# Designing a minibinder against ribosomal protein uS9

The target is the bacterial small ribosomal subunit protein uS9.

Target sequence: MAVSAANDFLGTGRRKSSVARVRLRPGSGNIVVNKKSLEEYFVRQQDRSAVTAPLEQAGKQAEIDVVIRVHGGGTTGQSGACRLGIARALAKFDPELEAGLREAHLMTRDGRMKERKKPGLRGARKSTQFSKR

Starting binder: MRELSVRIFIPKDEYSEKFYKYIMGPEYEGPEEGEVLVVIRDGDEIIAEEEYNLNLEKIKKELRRELKNYKGFSEEEIEEVLKEVEKIIKELQ

Predicted starting complex, target first:
Amino acid sequence: MAVSAANDFLGTGRRKSSVARVRLRPGSGNIVVNKKSLEEYFVRQQDRSAVTAPLEQAGKQAEIDVVIRVHGGGTTGQSGACRLGIARALAKFDPELEAGLREAHLMTRDGRMKERKKPGLRGARKSTQFSKR
Amino acid sequence: MRELSVRIFIPKDEYSEKFYKYIMGPEYEGPEEGEVLVVIRDGDEIIAEEEYNLNLEKIKKELRRELKNYKGFSEEEIEEVLKEVEKIIKELQ
Repeated sequence: MAVSAANDFLGTGRRKSSVARVRLRPGSGNIVVNKKSLEEYFVRQQDRSAVTAPLEQAGKQAEIDVVIRVHGGGTTGQSGACRLGIARALAKFDPELEAGLREAHLMTRDGRMKERKKPGLRGARKSTQFSKR
Repeated sequence: MRELSVRIFIPKDEYSEKFYKYIMGPEYEGPEEGEVLVVIRDGDEIIAEEEYNLNLEKIKKELRRELKNYKGFSEEEIEEVLKEVEKIIKELQ
């Protein structure tokens, strides 16, 4: 498993209960998902196509290596999470790509996560809260 | 009126484990060495959660772009978030 480089472009995608953490780096078009090839991990073509769609939209499929760690949900949720994560990482890689990705609806989140319980987000020395004045 | 808050998770922070697993899922082990997880809330709603390389200028640049695309964020609100992120990151160093 390759260790992350300081210059990786990171993107997080969420779809239903699936979370994908995506790392992009210049390369030759290799896509690795949870330490397996794209075809080994996503056996359905629909899921593989969802993963490659943002790269195809950006015209970067042969120029970028992608490393993905994805967890939770079923395979359709996971491939959707990967798609969003890749799109978000691509926008960091080249901000000029963002408009095209949005026009193709590849950066649309599936609803917002709400914190349904009492606020348990306390990192006393690592976070602060402020109000808009 | 927004009630914005910023929380930043660091590698190997056992105190924060249940919090970031709630946000990112039980299989998430926290950010990797050299990276941070930044979470932005509007009241009780998590509106942004993303990992970044621990580099203040890159974090500010990338986060600014993301927030500009979030509907309803003013330039002033974006700058307030970035100032808070900067404050927290500097305290970590």

All structures and effects on binding described here are computed by a model, not measured.

## Along the target's C-terminal tail

The first mutant is Y15→W/K58→V. In the starting binder, Y15 on helix 1 grazes target G123, and K58 on helix 2 grazes target A6. The pair is predicted to weaken binding. No reliable pose emerges, so the contacts cannot show which mutation is responsible, and the starting sequence remains the working design.

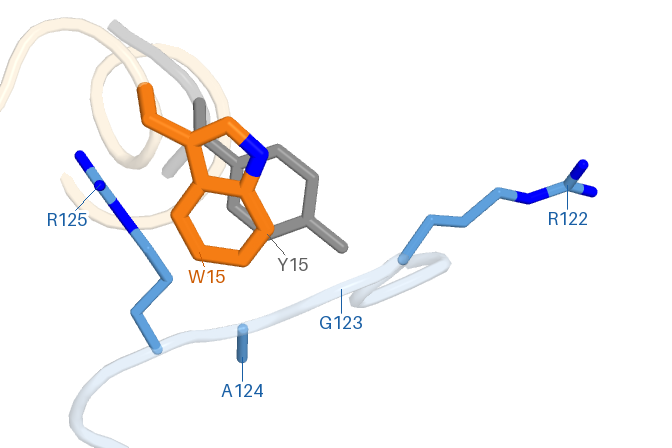
Y15→W near target R122, G123, A124 and R125, with the old side chain gray, the new one orange and target residues blue. Here and below, any dashes link polar atoms that lie close in one sampled model; the discussion ignores those that don't recur across predictions.

I88→L alters a helix 3 residue that lightly touches target K126. Predicted affinity stays about the same. The leucine rests against target T128, while elsewhere binder I46 loses its backbone hydrogen bond to target M113. Gains and losses may cancel, and I88 stays.

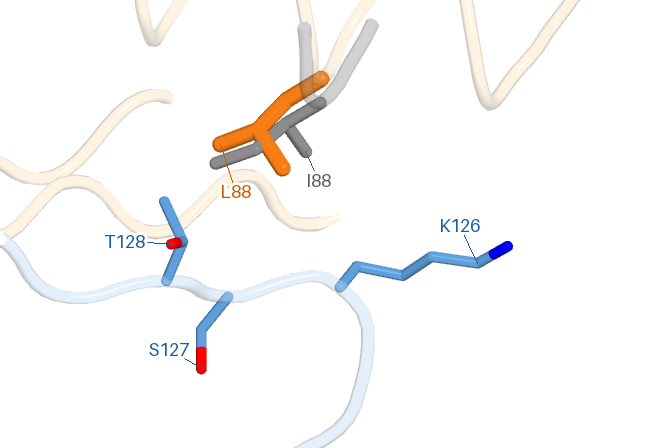
I88→L beside target K126, S127 and T128.

On strand 1, S5→E replaces a serine that only brushes target T128 and Q129. This is expected to enhance affinity, and it enters the working design. E5 lies against target L121, and the binder shifts, bringing its M24 onto target T12 and its E91 onto target F130. The benefit may come from the longer side chain's reach, the repositioning, or both.

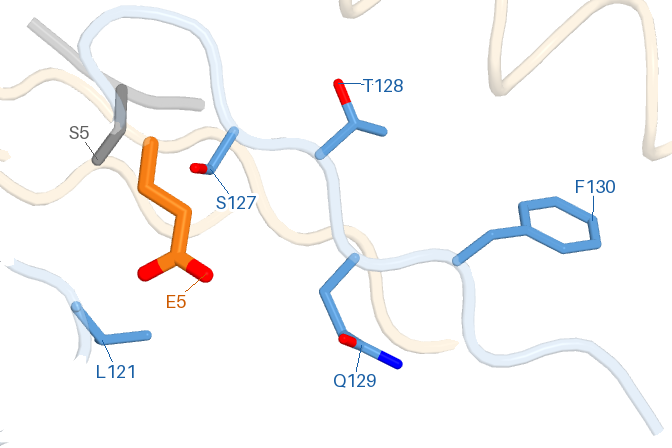
S5→E with target L121 and S127 through F130.

E14→Y/I88→V pairs a helix 1 position that has no stable contact with I88, which now leans on target F130. Binding is predicted to be essentially unchanged, so neither is kept. Y14 finds no partner, and in a shifted pose V88 only skims target K126 and T128. With leucine and valine both tolerated, the exact aliphatic shape at 88 seems unimportant.

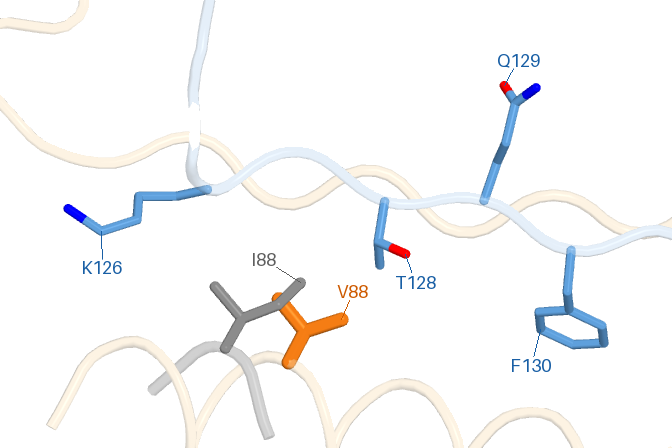
I88→V near target K126, T128, Q129 and F130.

L92→Y changes another helix 3 residue lying against target F130. The mutation is predicted to boost binding and is carried forward. Yet Y92 makes no lasting target contact, and binder E91 leaves target F130 as the pose moves. The contacts do not explain this gain.

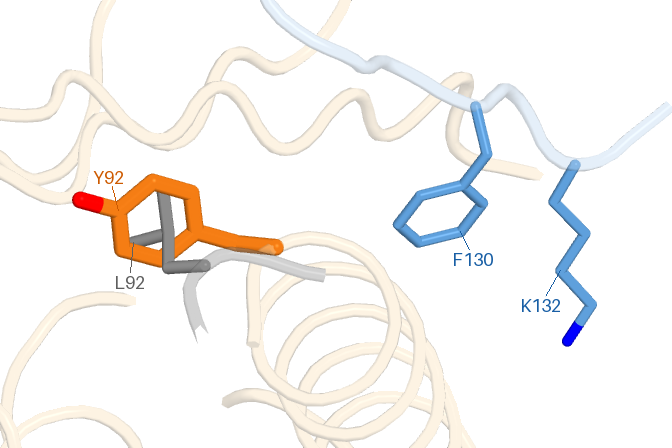
L92→Y with target F130 and K132.

## Around the target's basic patches and the nearby tail

E45→W/N53→E alters strand 3, where E45 forms a salt bridge with target R112 and N53 hydrogen-bonds to the backbone of target D8. The mutant is expected to reduce affinity sharply and is dropped. Its placement is uncertain, but tryptophan cannot keep the salt bridge, and glutamate would put a negative charge near target D8. Either could contribute.

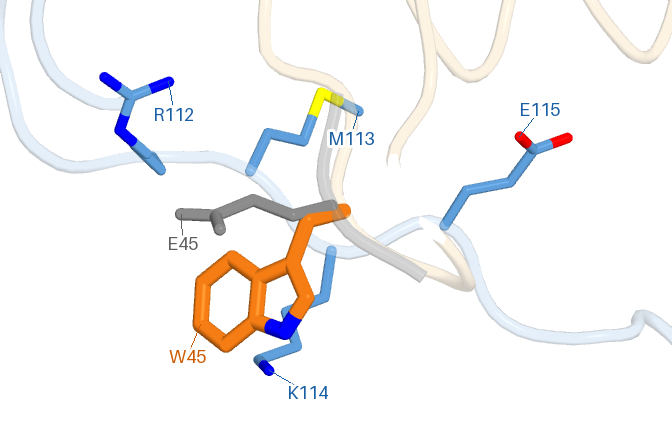
E45→W laid onto the earlier design's pose, beside target R112 through E115.

In F19→I/I47→V, both original contacts are light: F19 on helix 1 with target E115, and I47 on strand 3 with target R109 and R112. The pair is predicted to diminish binding greatly and is set aside. I19 grazes target G120 and V47 grazes target R109. Binder M24 leaves target T12, and binder E66 loses its salt bridge to target R88. The larger originals may help position their neighbors, though their roles cannot be separated here.

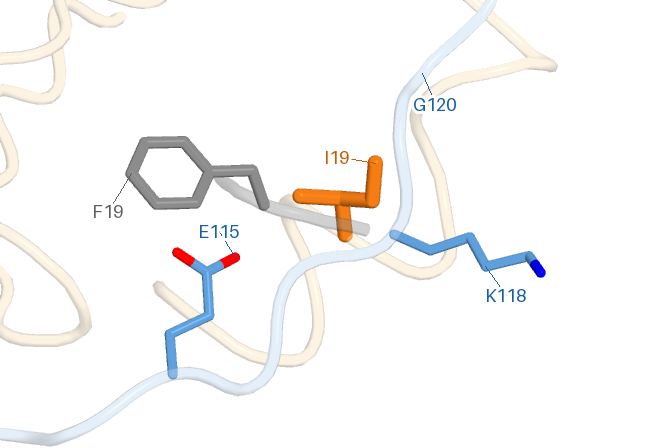
F19→I near target E115, K118 and G120.

S16→Y/K18→L changes helix 1 residues that brush target S127 and K118, respectively. Predicted binding weakens severely, and the working design keeps its serine and lysine. The model cannot place this mutant with confidence, leaving the cause unclear. Light contact alone evidently does not make a position safe to change.

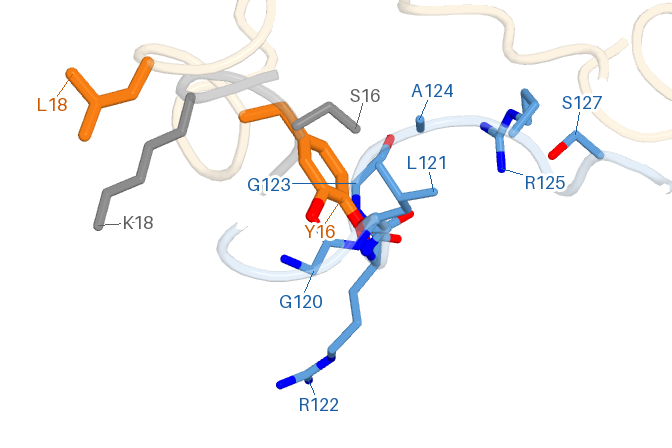
S16→Y/K18→L alongside target G120 through R125 and S127.

Next comes E49→F/E80→Y. E49 on strand 3 forms salt bridges with target R14 and R109, and its backbone hydrogen-bonds to target R88; E80 on helix 3 just reaches target F130. Expected affinity hardly moves, and neither mutation is adopted. F49 settles against target T12 and R14, while Y80 has no steady partner. The pose shifts and binder D42 pairs with target R112, so new contacts may offset the lost ones.

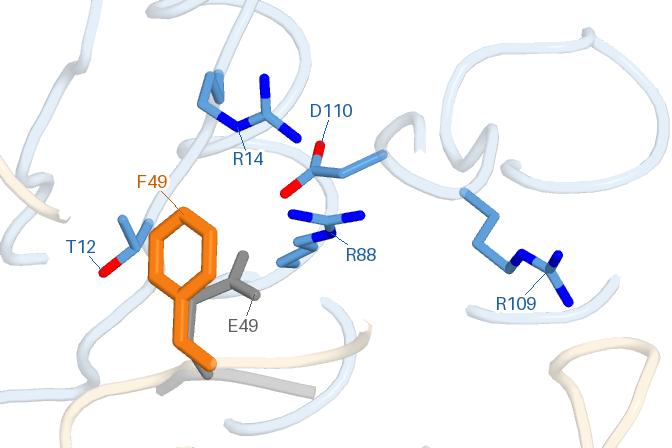
E49→F among target T12, R14, R88, R109 and D110.

R2→W/E62→W replaces a strand 1 arginine that grazes target K132 and a helix 2 glutamate that rests on target K92. This is predicted to weaken binding substantially and is discarded. There is no trustworthy pose to inspect. Trading an acid beside a lysine for a bulky ring is a plausible cost, but R2→W could matter as much.

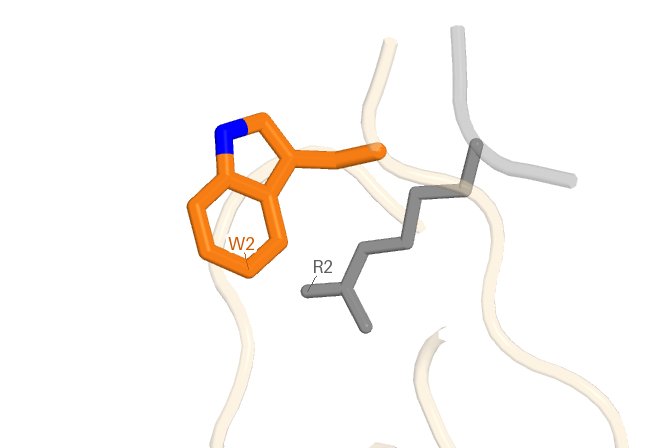
R2→W laid onto the earlier design's pose, with no target residue close enough to draw.

## Against the target's N-terminal strand

Y22→E/E50→D changes two well-connected residues. Y22 on helix 1 lies against target M113 and E115 and hydrogen-bonds to the backbone of target K114. E50 on strand 3 contacts target G11, hydrogen-bonds to the backbone and side chain of target T12, and forms salt bridges with target R88 and K92.

Together the mutations are predicted to strengthen binding, and both join the working design. D50 keeps the bonds to target T12 and K92 but not R88. E22 only grazes target E115, which binder I23 now contacts, and binder E32 gains a salt bridge to target R21. The shorter acid may fit better beside the target strand, but neither mutation is tested alone.

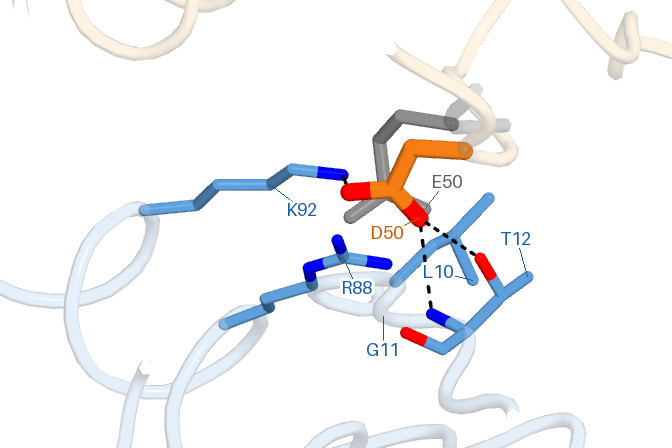
E50→D with target L10, G11, T12, R88 and K92.

N53→L/K58→R revisits N53, still bonded to the backbone of target D8, and K58, which now has no stable contact. The pair is expected to enhance affinity and is kept. L53 nestles against target A6, D8 and L10, while R58 hydrogen-bonds to the backbone of target A6 and D8 and lies against target F9.

Leucine plausibly suits this partly nonpolar patch, with arginine taking over the backbone bonding. That would fit the earlier losses with a charged E53 and a short V58, although each of those also came with another mutation.

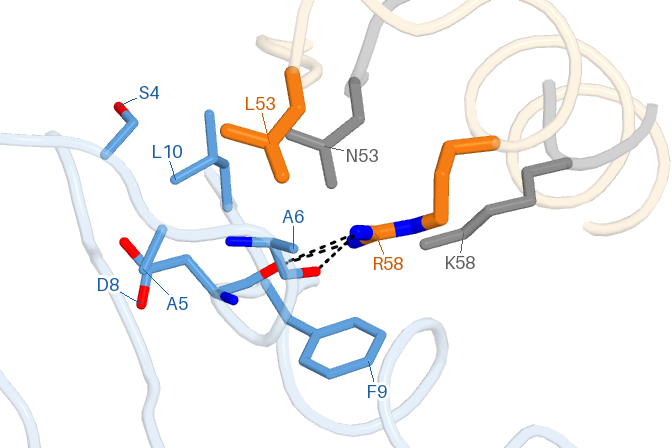
N53→L/K58→R beside target S4, A5, A6, D8, F9 and L10.

E51→F replaces a strand 3 glutamate that sits against target L10, T12 and R21, forms a salt bridge with that arginine, and bonds through its backbone to target K92. The mutation is predicted to diminish binding markedly and is rejected. F51 still touches target L10 and R21 and keeps the backbone bond, but the salt bridge and T12 contact vanish and the pose shifts. Nonpolar contact apparently cannot substitute for the charge here.

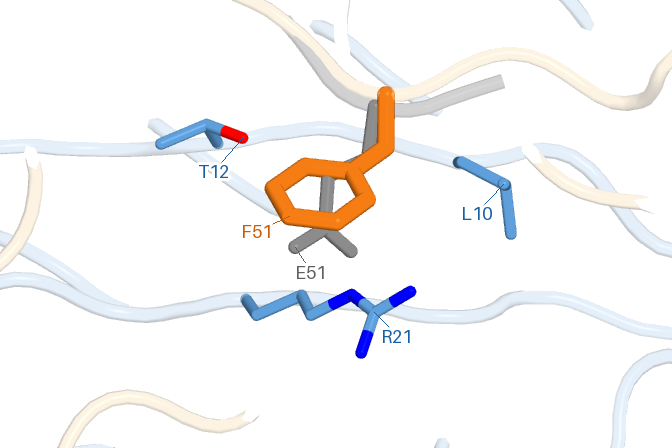
E51→F with target L10, T12 and R21.

E51→F/K87→E combines the same swap with a charge reversal on helix 3, where K87 has no steady target contact. Expected affinity again falls far below that of the working design, which stays unchanged. F51 behaves as before, and E87 finds no partner. Binder R7 reaches target R125 in the shifted pose, but this seems not to compensate for losing E51.

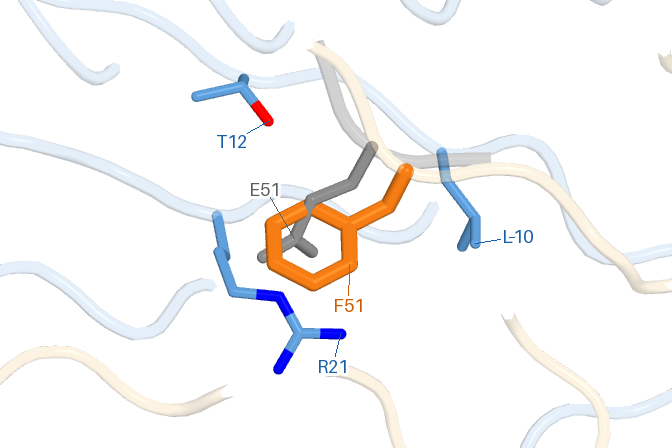
E51→F in the double mutant, beside target L10, T12 and R21.

D50→P/E66→I changes the aspartate engaging target G11, T12 and K92, plus a helix 2 glutamate that skims target R102. A large loss of binding is predicted, and neither is retained. No dependable pose results. Proline is the likelier culprit, since it lacks the carboxylate shared by glutamate and aspartate and tends to distort strands, but its effect is not isolated.

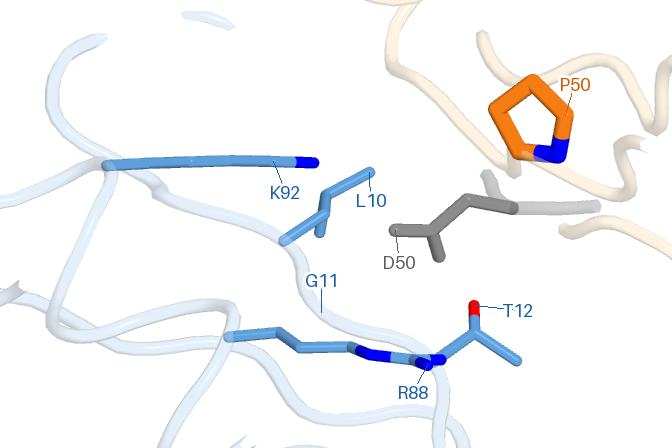
D50→P near target L10, G11, T12, R88 and K92.

## Outer loops and the face of the target's sheet

I10→F/K71→Y puts aromatic rings at two loop positions without stable target contacts. Predicted binding is much the same, so the pair is left out. F10 remains unengaged, while Y71 meets target R109. The pose moves and binder M24 trades target T12 and R14 for R21, suggesting an exchange of contacts with no net benefit.

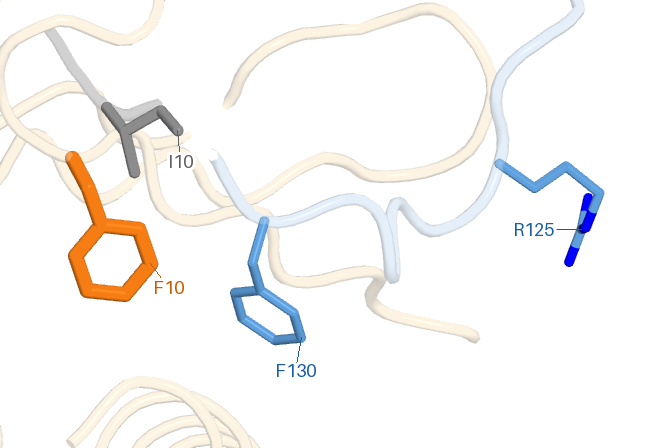
I10→F with target R125 and F130.

M24→Y enlarges a helix 1 residue lying across target T12 and R14. It is expected to reduce affinity considerably, and methionine stays. Y24 touches target R14 and V19 but not T12, and binder E29 loses its hold on target H71. A flexible chain probably fits this surface better than a rigid ring, which seems to disturb the neighboring binder loop.

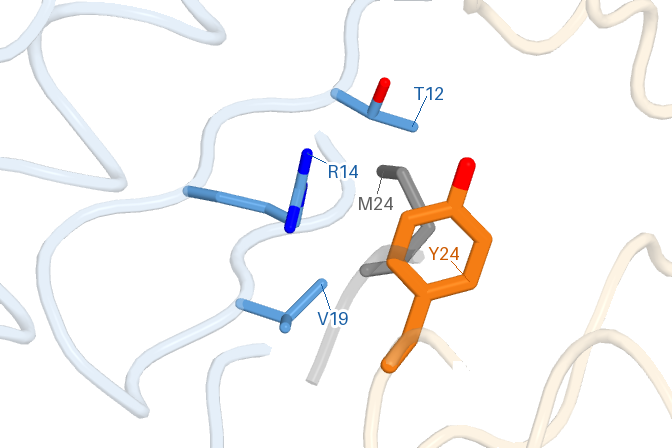
M24→Y against target T12, R14 and V19.

On strand 2, E35→Q neutralizes a residue that hydrogen-bonds to target S4, touches target L10 and forms salt bridges with target R21 and R23. The change is predicted to weaken binding and is not kept. Q35 preserves the S4 and L10 contacts but loses the salt bridges, and binder M24 and E29 also lose contacts. Because the two side chains are so similar in shape, charge is the likely explanation.

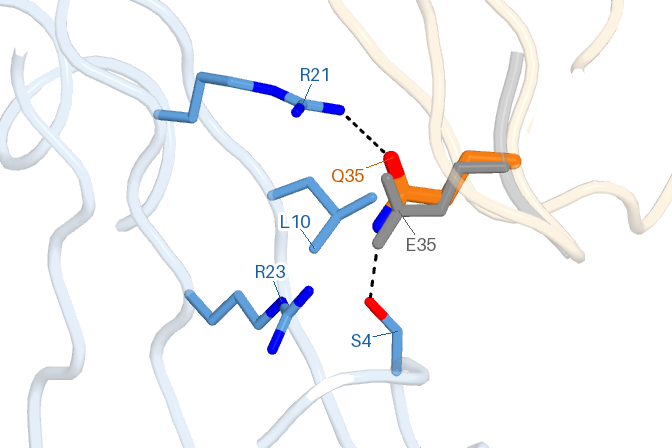
E35→Q among target S4, L10, R21 and R23.

## The interface as a whole

The best design carries S5→E/Y22→E/E50→D/N53→L/K58→R/L92→Y. It is predicted to bind far more strongly than the starting binder, with a confidently modelled interface.

Final sequence: MRELEVRIFIPKDEYSEKFYKEIMGPEYEGPEEGEVLVVIRDGDEIIAEDEYLLNLERIKKELRRELKNYKGFSEEEIEEVLKEVEKIIKEYQ

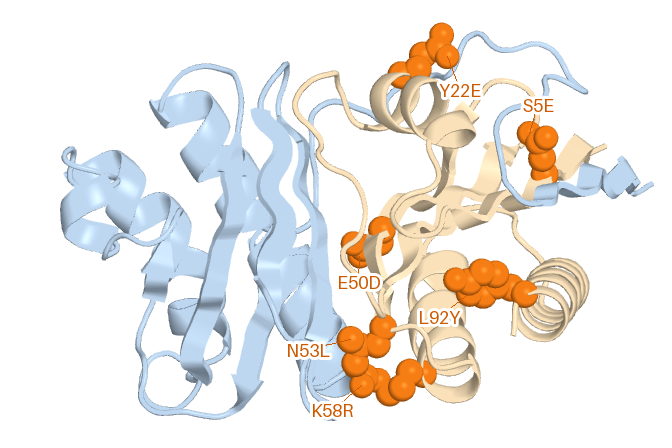
The final complex, with the target pale blue, the binder pale orange and side chains that differ from the start as orange spheres.

The predictions favor acidic side chains facing the target's basic residues. The clearest cases are binder E51, paired with target R21, and binder E35, paired with target R21 and R23. An acid also suits binder position 50, where aspartate engages target T12 and K92. Not every salt bridge seems essential, since those of binder E49 can be traded with little predicted change.

Around these charges, the predictions favor a flexible methionine at binder position 24 against target T12 and R14, and the combination of leucine at 53 and arginine at 58 along the target's N-terminal segment. Binder position 88 tolerates several aliphatic side chains, and tyrosine is preferred at 92 for reasons the contacts do not reveal.

The changes to avoid, according to the predictions, are neutralizing binder E35 and placing phenylalanine at 51 or tyrosine at 24. Evidence from paired mutations also argues, less directly, against proline at 50, tryptophan in place of E45 or E62, and treating lightly contacting residues such as S16, K18, F19 and I47 as free to change.